The binder covers a helical patch and neighboring loops on a GAF domain-containing protein from Enterococcus. On this surface, nonpolar prolines, alanines and leucines lie alongside positively charged lysines and arginines.

Target sequence: MADIKSWLKKEKKLWSCDFIGVAVNTAPFDEVKEIRWRYTQGPADLAHEKIKLRVGRGIAGLVWQTARPQSEKNLQAQPEKLAAYPISRTEKLDSVLAVPVLTPIARASVGPEVIGVLMIGYQKARDFSPEEVAQLTKAAAEVANLLAIKEGEG

Starting minibinder, 92 residues: SRVEELVALARRLGLSVLVVNSNYQSYAERSGEPPAFVLLFPASVDPDDYDPDTLLAFIPAYKDEYYIKEGGKLRRATPAEIEAALREAARQ

Predicted starting complex, target first:
């Protein structure tokens, strides 16, 4: 069974991105969520470890809050967004596409909820087509299964 | 450089400093790299908690640009204006 780190390495090649990562909640249950980039492949191997996000903060916190895909372009030219999005600073990203990782349907007792955020990022500006958004959303369902396996082992 | 002087000043004043280096492709290069971004916060702030509302200054140094937090927004500033803001923040 592939682990999430090896899965991300393969997906990075498929997307030809400079960064791919999965943010997860690292707070204990019943506490205020702490969103961290736990699983990543990219040029910065240490700086992202210090990023702590609340729901609604940063690109991952926004996706977590809305349960909707979010994209950004021309980040390096936008000081307010650079200040607000730590991962874009540490990975020198100019464009990103992030999608929610939702609970697998077989485990959703009340309906899907966000359990992570999958993001791809590029150090150059680009647009993302609706087909690419759908493709990354489908990949996020694979991440949900990989995260569920890790949770069951804990 | 001016950004390195501001970082040194902020540290001497006991303020909170977050530096992202310009080249992180290797460990050795990162330890000696010039700053790409600098974020400056009051002493009581943990910059790893990520709260841009508490910023004093934001410096995308790789672009030779300096910003100061005023009225809840970033505006373009000079290094001297940032120095003044750091000294004022340290008095609190």
């Amino acid at each position: 069974m592939a682990d999430i780190k090896s899965w991300l390495k393969k997906e990075k090649k498929l997307w030809s991105c400079d960064f791919i990562g999965v943010a997860v909640n690292t707070a204990p249950f019943d506490e205020v969520k702490e969103i961290r980039w736990r699983y990543t492949q990219g040029p910065a191997d240490l700086a992202h470890e210090k990023i702590k996000l609340r729901v609604g903060r940063g690109i991952a916190g926004l996706v977590w809050q809305t349960a909707r895909p979010q994209s950004e372009k021309n980040l390096q030219a936008q000081p307010e967004k650079l200040a607000a999005y730590p991962i874009s600073r540490t990975e020198k990203l100019d464009s990103v596409l992030a999608v929610p990782v939702l609970t697998p349907i077989a485990r959703a007792s009340v309906g899907p909820e966000v359990i992570g955020v999958l993001m791809i990022g590029y150090q150059k500006a680009r647009d993302f087509s609706p087909e690419e958004v759908a493709q990354l959303t489908k990949a996020a369902a694979e991440v949900a299964n990989l995260l569920a396996i890790k949770e069951g082992e804990g | 450089s001016r950004v390195e002087e501001l970082v040194a000043l902020a540290r001497r004043l006991g303020l909170s400093v977050l530096v992202v280096n310009s080249n992180y492709q290797s460990y050795a290069e990162r330890s000696g790299e010039p700053p790409a971004f600098v974020l400056l916060f009051p002493a009581s702030v943990d910059p790893d908690d990520y709260d841009p509302d508490t910023l004093l200054a934001f410096i995308p140094a790789y672009k030779d640009e300096y910003y100061i937090k005023e009225g809840g927004k970033l505006r373009r500033a000079t290094p001297a204006e940032i120095e003044a803001a750091l000294r004022e923040a340290a008095r609190q």

Every structure and every effect on binding here is computed from a model of the interface rather than measured. All edits are in the binder, and each mutant is compared with the parent sequence, the best design so far.

Q: What does the loop edit p.Tyr62Asn do?

A: Predicted affinity decreases. Binder Tyr62 hydrogen-bonds to target Gln76. The shorter asparagine may not reach, but the mutant cannot be placed reliably, so the cause is uncertain.

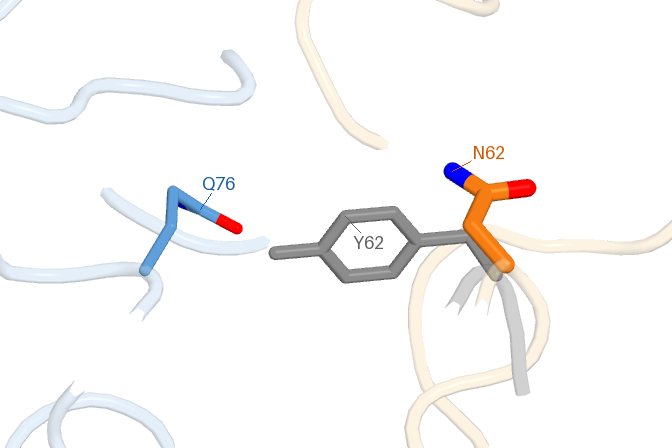
The edit p.Tyr62Asn is overlaid on the parent pose near target Gln76, with the old side chain gray, the new one orange and target residues blue. In every panel, a dashed line is a polar contact in that particular model; some don't hold up in repeat predictions, and the text doesn't count them.

Q: How do p.Tyr27Ile, p.Phe37Tyr and p.Leu74Lys fare together?

A: The mutant is predicted to bind far worse. On the parent's strands, Phe37 rests against target Leu82 and Arg89, and Leu74 against target Pro79 and Glu80; its loop residue Tyr27 has no steady partner. Added polarity may spoil this packing, though there is no dependable pose to check.

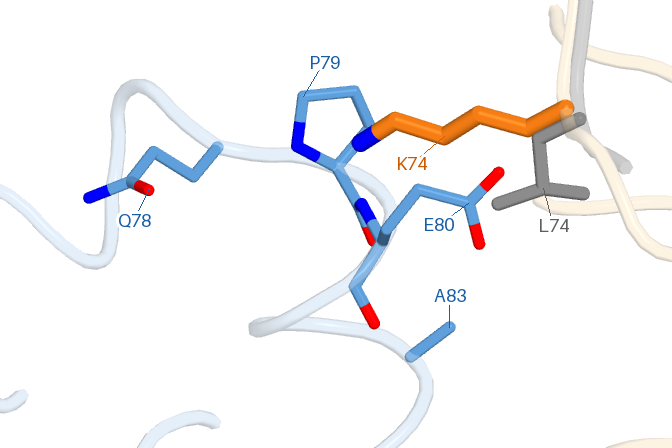
The edit p.Leu74Lys is overlaid on the parent pose near target Pro79 and Glu80.

Q: What about p.Lys73Arg, in strand 5?

A: Predicted affinity is essentially unchanged, and the parent sequence stays. Both positively charged side chains merely graze target Glu80.

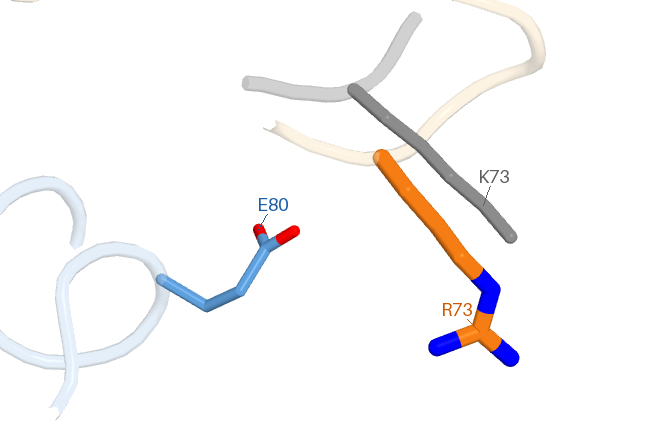
The edit p.Lys73Arg is shown beside target Glu80.

Q: What follows from p.Asn23Tyr, p.Phe58Tyr and p.Tyr67Leu?

A: The modelled interaction gets much weaker. The parent's Phe58, in strand 3, nestles among target Pro79, Leu82, Ala83 and Arg89; its Tyr67 also meets Pro79, while its loop residue Asn23 makes no lasting contact. A hydroxyl at position 58 may fit poorly, but the mutant's placement is uncertain and no edit is isolated.

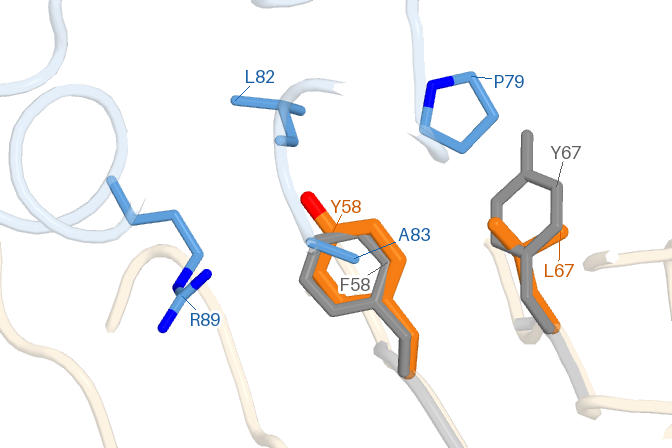
The edits p.Phe58Tyr and p.Tyr67Leu are overlaid on the parent pose near target Pro79, Leu82, Ala83 and Arg89.

Q: How does p.Tyr67Glu, in strand 4, fare?

A: It is predicted to diminish binding sharply, and no reliable complex emerges. The binder's tyrosine lies against target Pro79, whose nonpolar ring is probably a poor partner for charged glutamate.

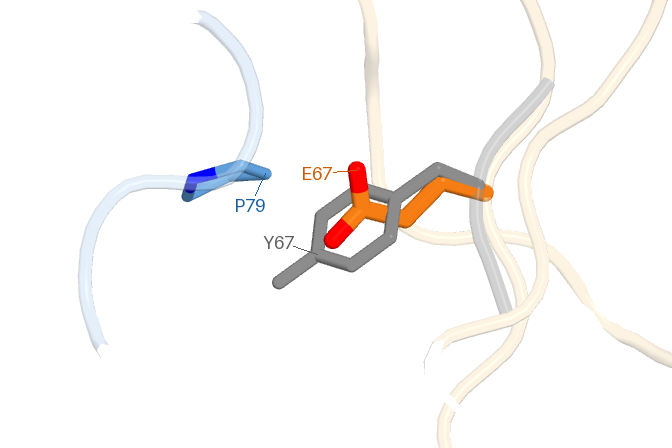
The edit p.Tyr67Glu is overlaid on the parent pose beside target Pro79.

Q: What do p.Val20Glu, p.Asp48Tyr and p.Tyr62Glu do together?

A: Predicted affinity increases greatly, and this becomes the parent sequence. In binder strand 1, Val20 touches target Thr90, whereas Glu20 forms a salt bridge with target Arg89. In the binder's loops, Tyr48 only brushes target Lys50 and Lys52, and Glu62 gives up the bond to target Gln76. The new charge pair plausibly helps, though its share cannot be separated.

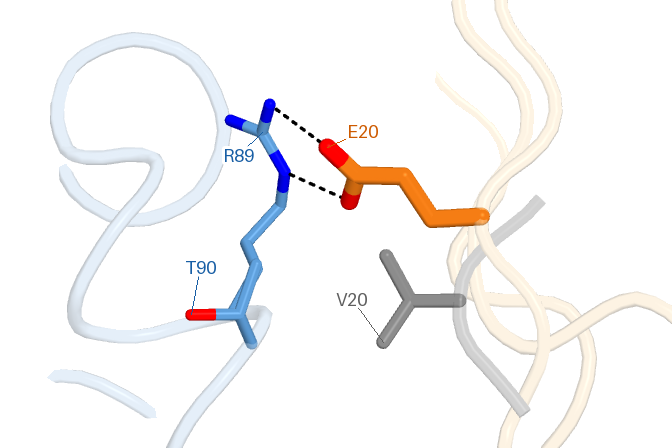
The edit p.Val20Glu is shown with target Arg89 and Thr90.

Q: What about the loop edits p.Gln25Asp, p.Ala28Arg and p.Tyr50Ile?

A: This mutant is expected to be a stronger binder, and all three edits carry forward. Binder Tyr50 touches target Ala84 and bonds to the Ala83 backbone. Ile50 instead lies against target Ile51 and Pro86 and makes a backbone-to-backbone hydrogen bond with Lys52, which may seat the loop better. Binder Tyr24 also gains target Pro43, while positions 25 and 28 have no steady contact before or after.

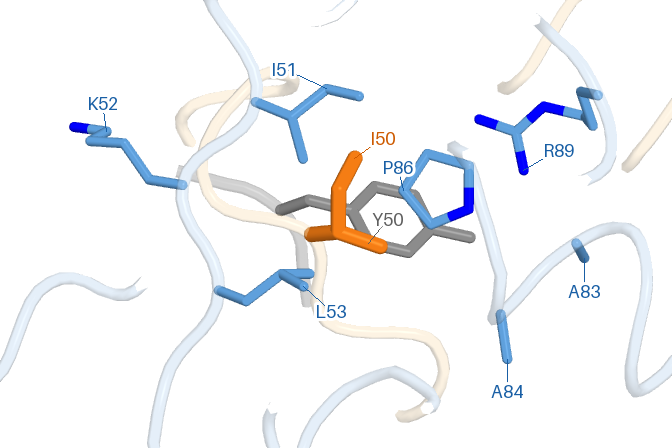
The edit p.Tyr50Ile is shown with target Ile51, Lys52, Ala83, Ala84 and Pro86.

Q: How do p.Leu39Ala, p.Ile50Asp and p.Leu74Met fare?

A: Predicted affinity decreases steeply. Binder Ala39 loses leucine's contact with target Arg89, while Met74 keeps the contacts of Leu74. Binder Asp50 only skims target Ala83 and Pro86 and lacks the backbone bond to Lys52, suggesting that a charge suits this nonpolar spot poorly.

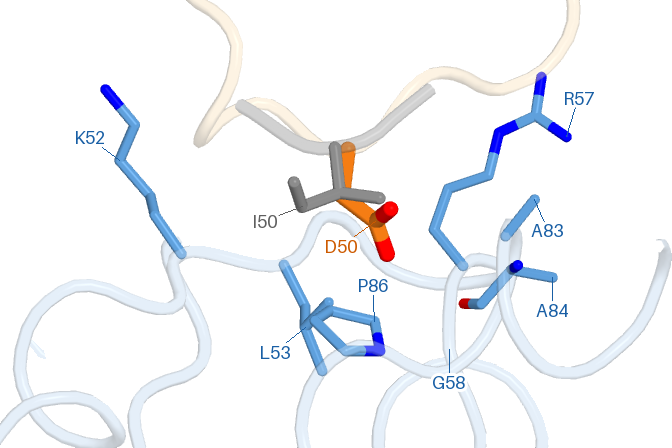
The edit p.Ile50Asp is shown with target Lys52, Ala83 and Pro86.

Q: What does p.Leu39Ser, in strand 2, do?

A: It is predicted to boost binding and joins the parent sequence. Leucine presses against target Arg89, which serine hardly reaches, and binder Tyr24 gains contact with target Glu91. A small polar residue may suit the arginine's surroundings, but the contacts do not clearly explain the gain.

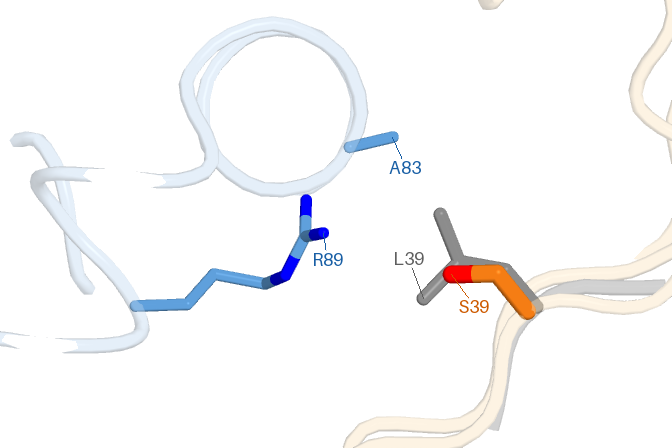
The edit p.Leu39Ser is shown with target Ala83 and Arg89.

Q: What follows from p.Ser26Leu, p.Phe37Tyr and p.Pro47Asp?

A: The mutant is expected to be a much weaker binder. Its loop residue Leu26 loses serine's contact with target Thr90, Tyr37 still meets target Leu82 and Arg89, and position 47 remains without a partner. Binder Ser22 and Tyr24 lose contacts with target Lys92 and Glu91, respectively, so their loop may be disturbed.

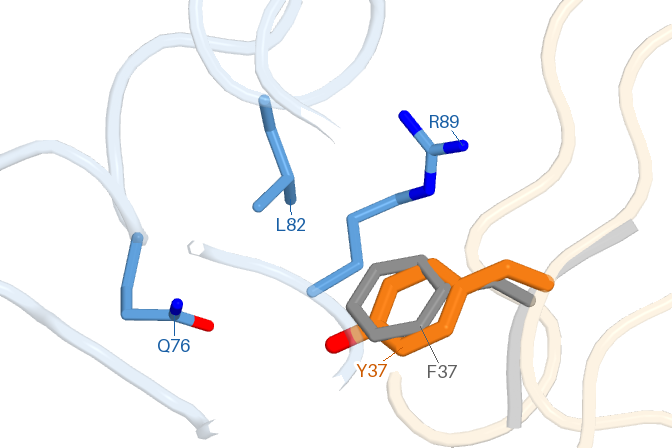
The edit p.Phe37Tyr is shown with target Leu82 and Arg89.

Q: What do p.Tyr24Trp, p.Ile50Trp and p.Tyr67Leu do together?

A: The modelled interaction stays about as strong, and the edits are not kept. Binder Trp24 loses tyrosine's hold on target Pro43, Ala44, Glu91, Lys92 and Gln123. Binder Trp50 keeps isoleucine's contacts and adds target Ala83 and Arg89, while Leu67 still covers target Pro79. Gains and losses may cancel.

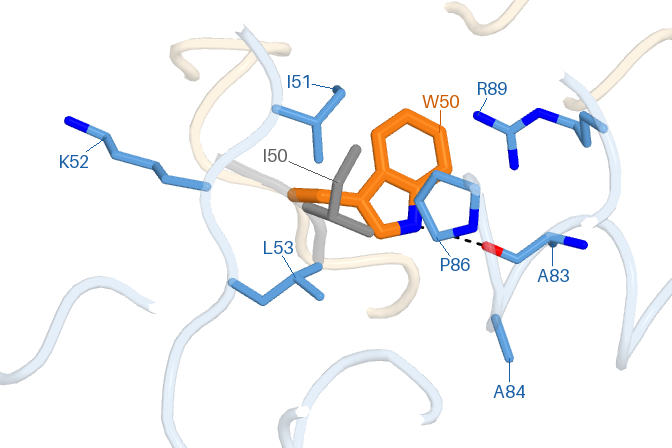
The edit p.Ile50Trp is shown with target Ile51, Lys52, Ala83, Pro86 and Arg89.

Q: How does p.Phe58Glu fare?

A: It is predicted to bind far worse, with no trustworthy pose. The parent's ring sits against target Leu82, Ala83 and Arg89. Even with arginine nearby, glutamate probably cannot make up for the lost nonpolar packing.

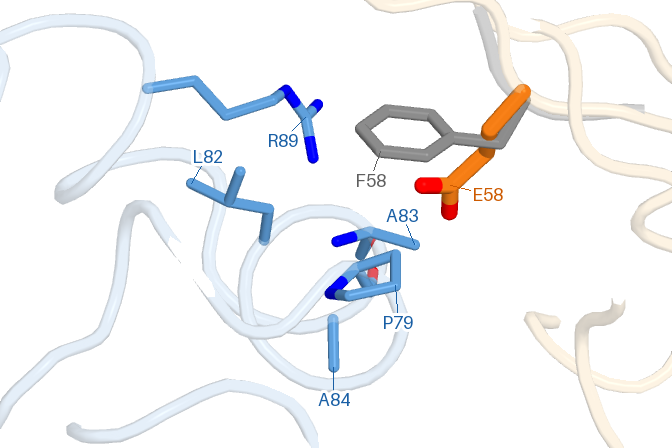
The edit p.Phe58Glu is overlaid on the parent pose near target Leu82, Ala83 and Arg89.

Q: What about p.Glu20Asp, p.Asp53Trp and p.Tyr67Trp?

A: Together they are predicted to diminish binding greatly. Binder Asp20 keeps the salt bridge to target Arg89 but lacks the longer glutamate's packing. In a binder loop, Trp53 forfeits the salt bridge to target Arg57, while strand residue Trp67 still meets target Pro79. Either loss could matter.

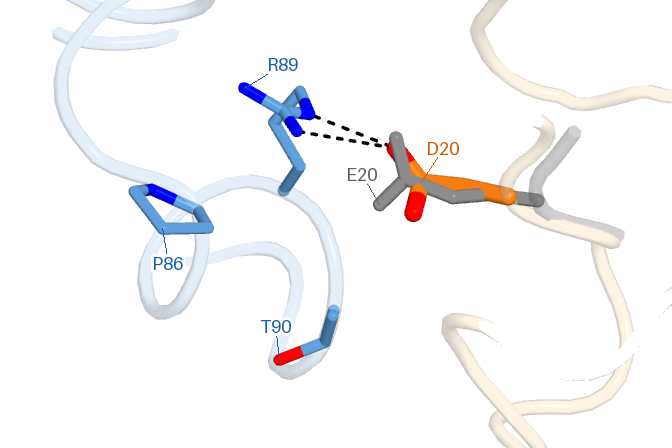
The edit p.Glu20Asp is shown with target Pro86, Arg89 and Thr90.

Q: What do the loop edits p.Tyr24Ile, p.Ile50Leu and p.Lys63Ile do?

A: The modelled interaction gets far weaker. Of tyrosine's partners, binder Ile24 retains only target Ala44. Binder Leu50 loses target Leu53 and the backbone bond to Lys52, and binder Ile63 loses lysine's hydrogen bond to the target Gln76 backbone. The cost may be spread across these sites.

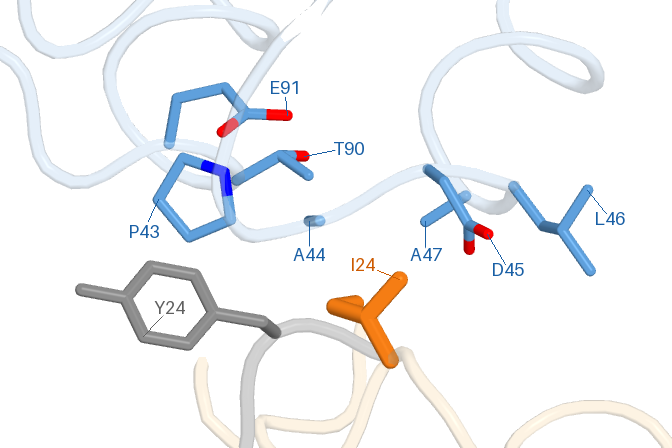
The edit p.Tyr24Ile is shown with target Pro43, Ala44 and Glu91.

Q: How do p.Tyr24His, p.Phe37Trp and p.Asp51Phe fare?

A: Predicted affinity decreases by a wide margin. Binder His24 holds none of tyrosine's contacts, and Trp37 keeps target Arg89 but loses Leu82. Binder loop position 51 trades a salt bridge with target Arg57 for packing against Arg54, probably a poor exchange on this positive surface.

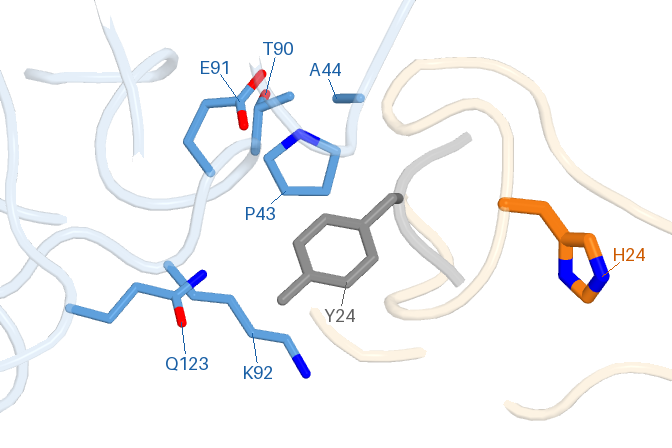
The edit p.Tyr24His is shown with target Pro43, Ala44, Glu91, Lys92 and Gln123.

Q: What does p.Leu74Lys do alone?

A: A much weaker binder is expected, and its placement is unreliable. The parent's leucine covers target Pro79 and Glu80, with a backbone hydrogen bond to the latter. Lysine could in principle pair with that glutamate, but nonpolar packing appears to matter more.

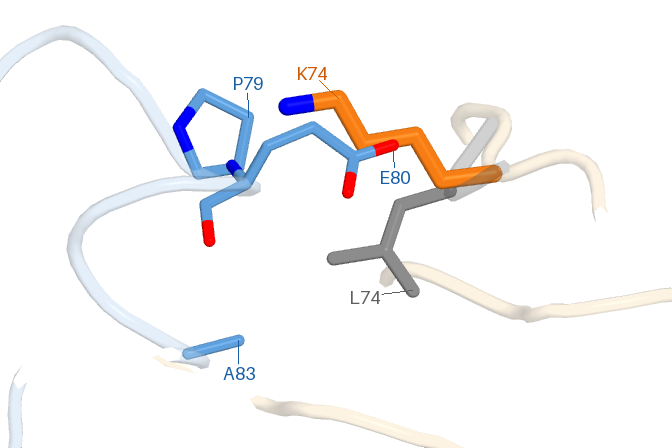
The edit p.Leu74Lys is overlaid on the parent pose near target Pro79, Glu80 and Ala83.

The best design in the series carries p.Val20Glu, p.Gln25Asp, p.Ala28Arg, p.Leu39Ser, p.Asp48Tyr, p.Tyr50Ile and p.Tyr62Glu. It is predicted to bind far better than the start, with a confidently modelled interface.

Final sequence: SRVEELVALARRLGLSVLVENSNYDSYRERSGEPPAFVSLFPASVDPYDIDPDTLLAFIPAEKDEYYIKEGGKLRRATPAEIEAALREAARQ

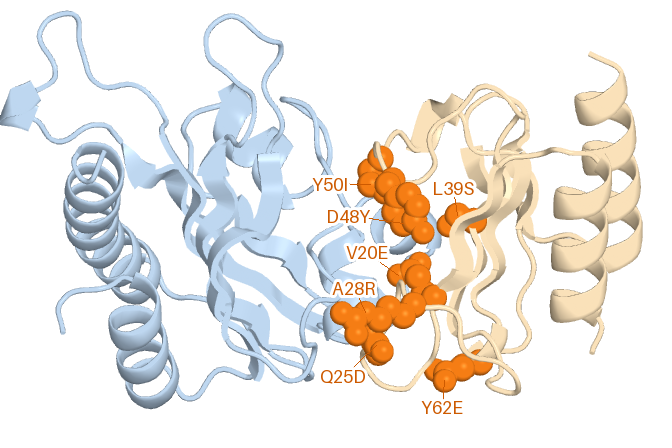
The final complex shows the target in pale blue and the binder in pale orange, with side chains that differ from the start as orange spheres.

Against this target, the predictions favor nonpolar or aromatic side chains over the helical patch from target Pro79 to Ala83. Binder Phe58, Tyr67 and Leu74 supply them, and single edits argue against glutamate at 58 or 67 and lysine at 74. Single edits also favor serine over leucine at binder position 39 and disfavor asparagine in place of tyrosine at 62.

Less directly, combined edits favor acidic binder residues facing the target's arginines: Glu20 for Arg89, and Asp51 and Asp53 for Arg57. They also favor keeping binder Phe37 and the broad contacts of Tyr24, and giving position 50 a hydrophobic residue, such as isoleucine, that preserves the backbone bond to target Lys52. The exchanges to avoid, by these predictions, are nonpolar packing for charge and salt bridges for bulky rings.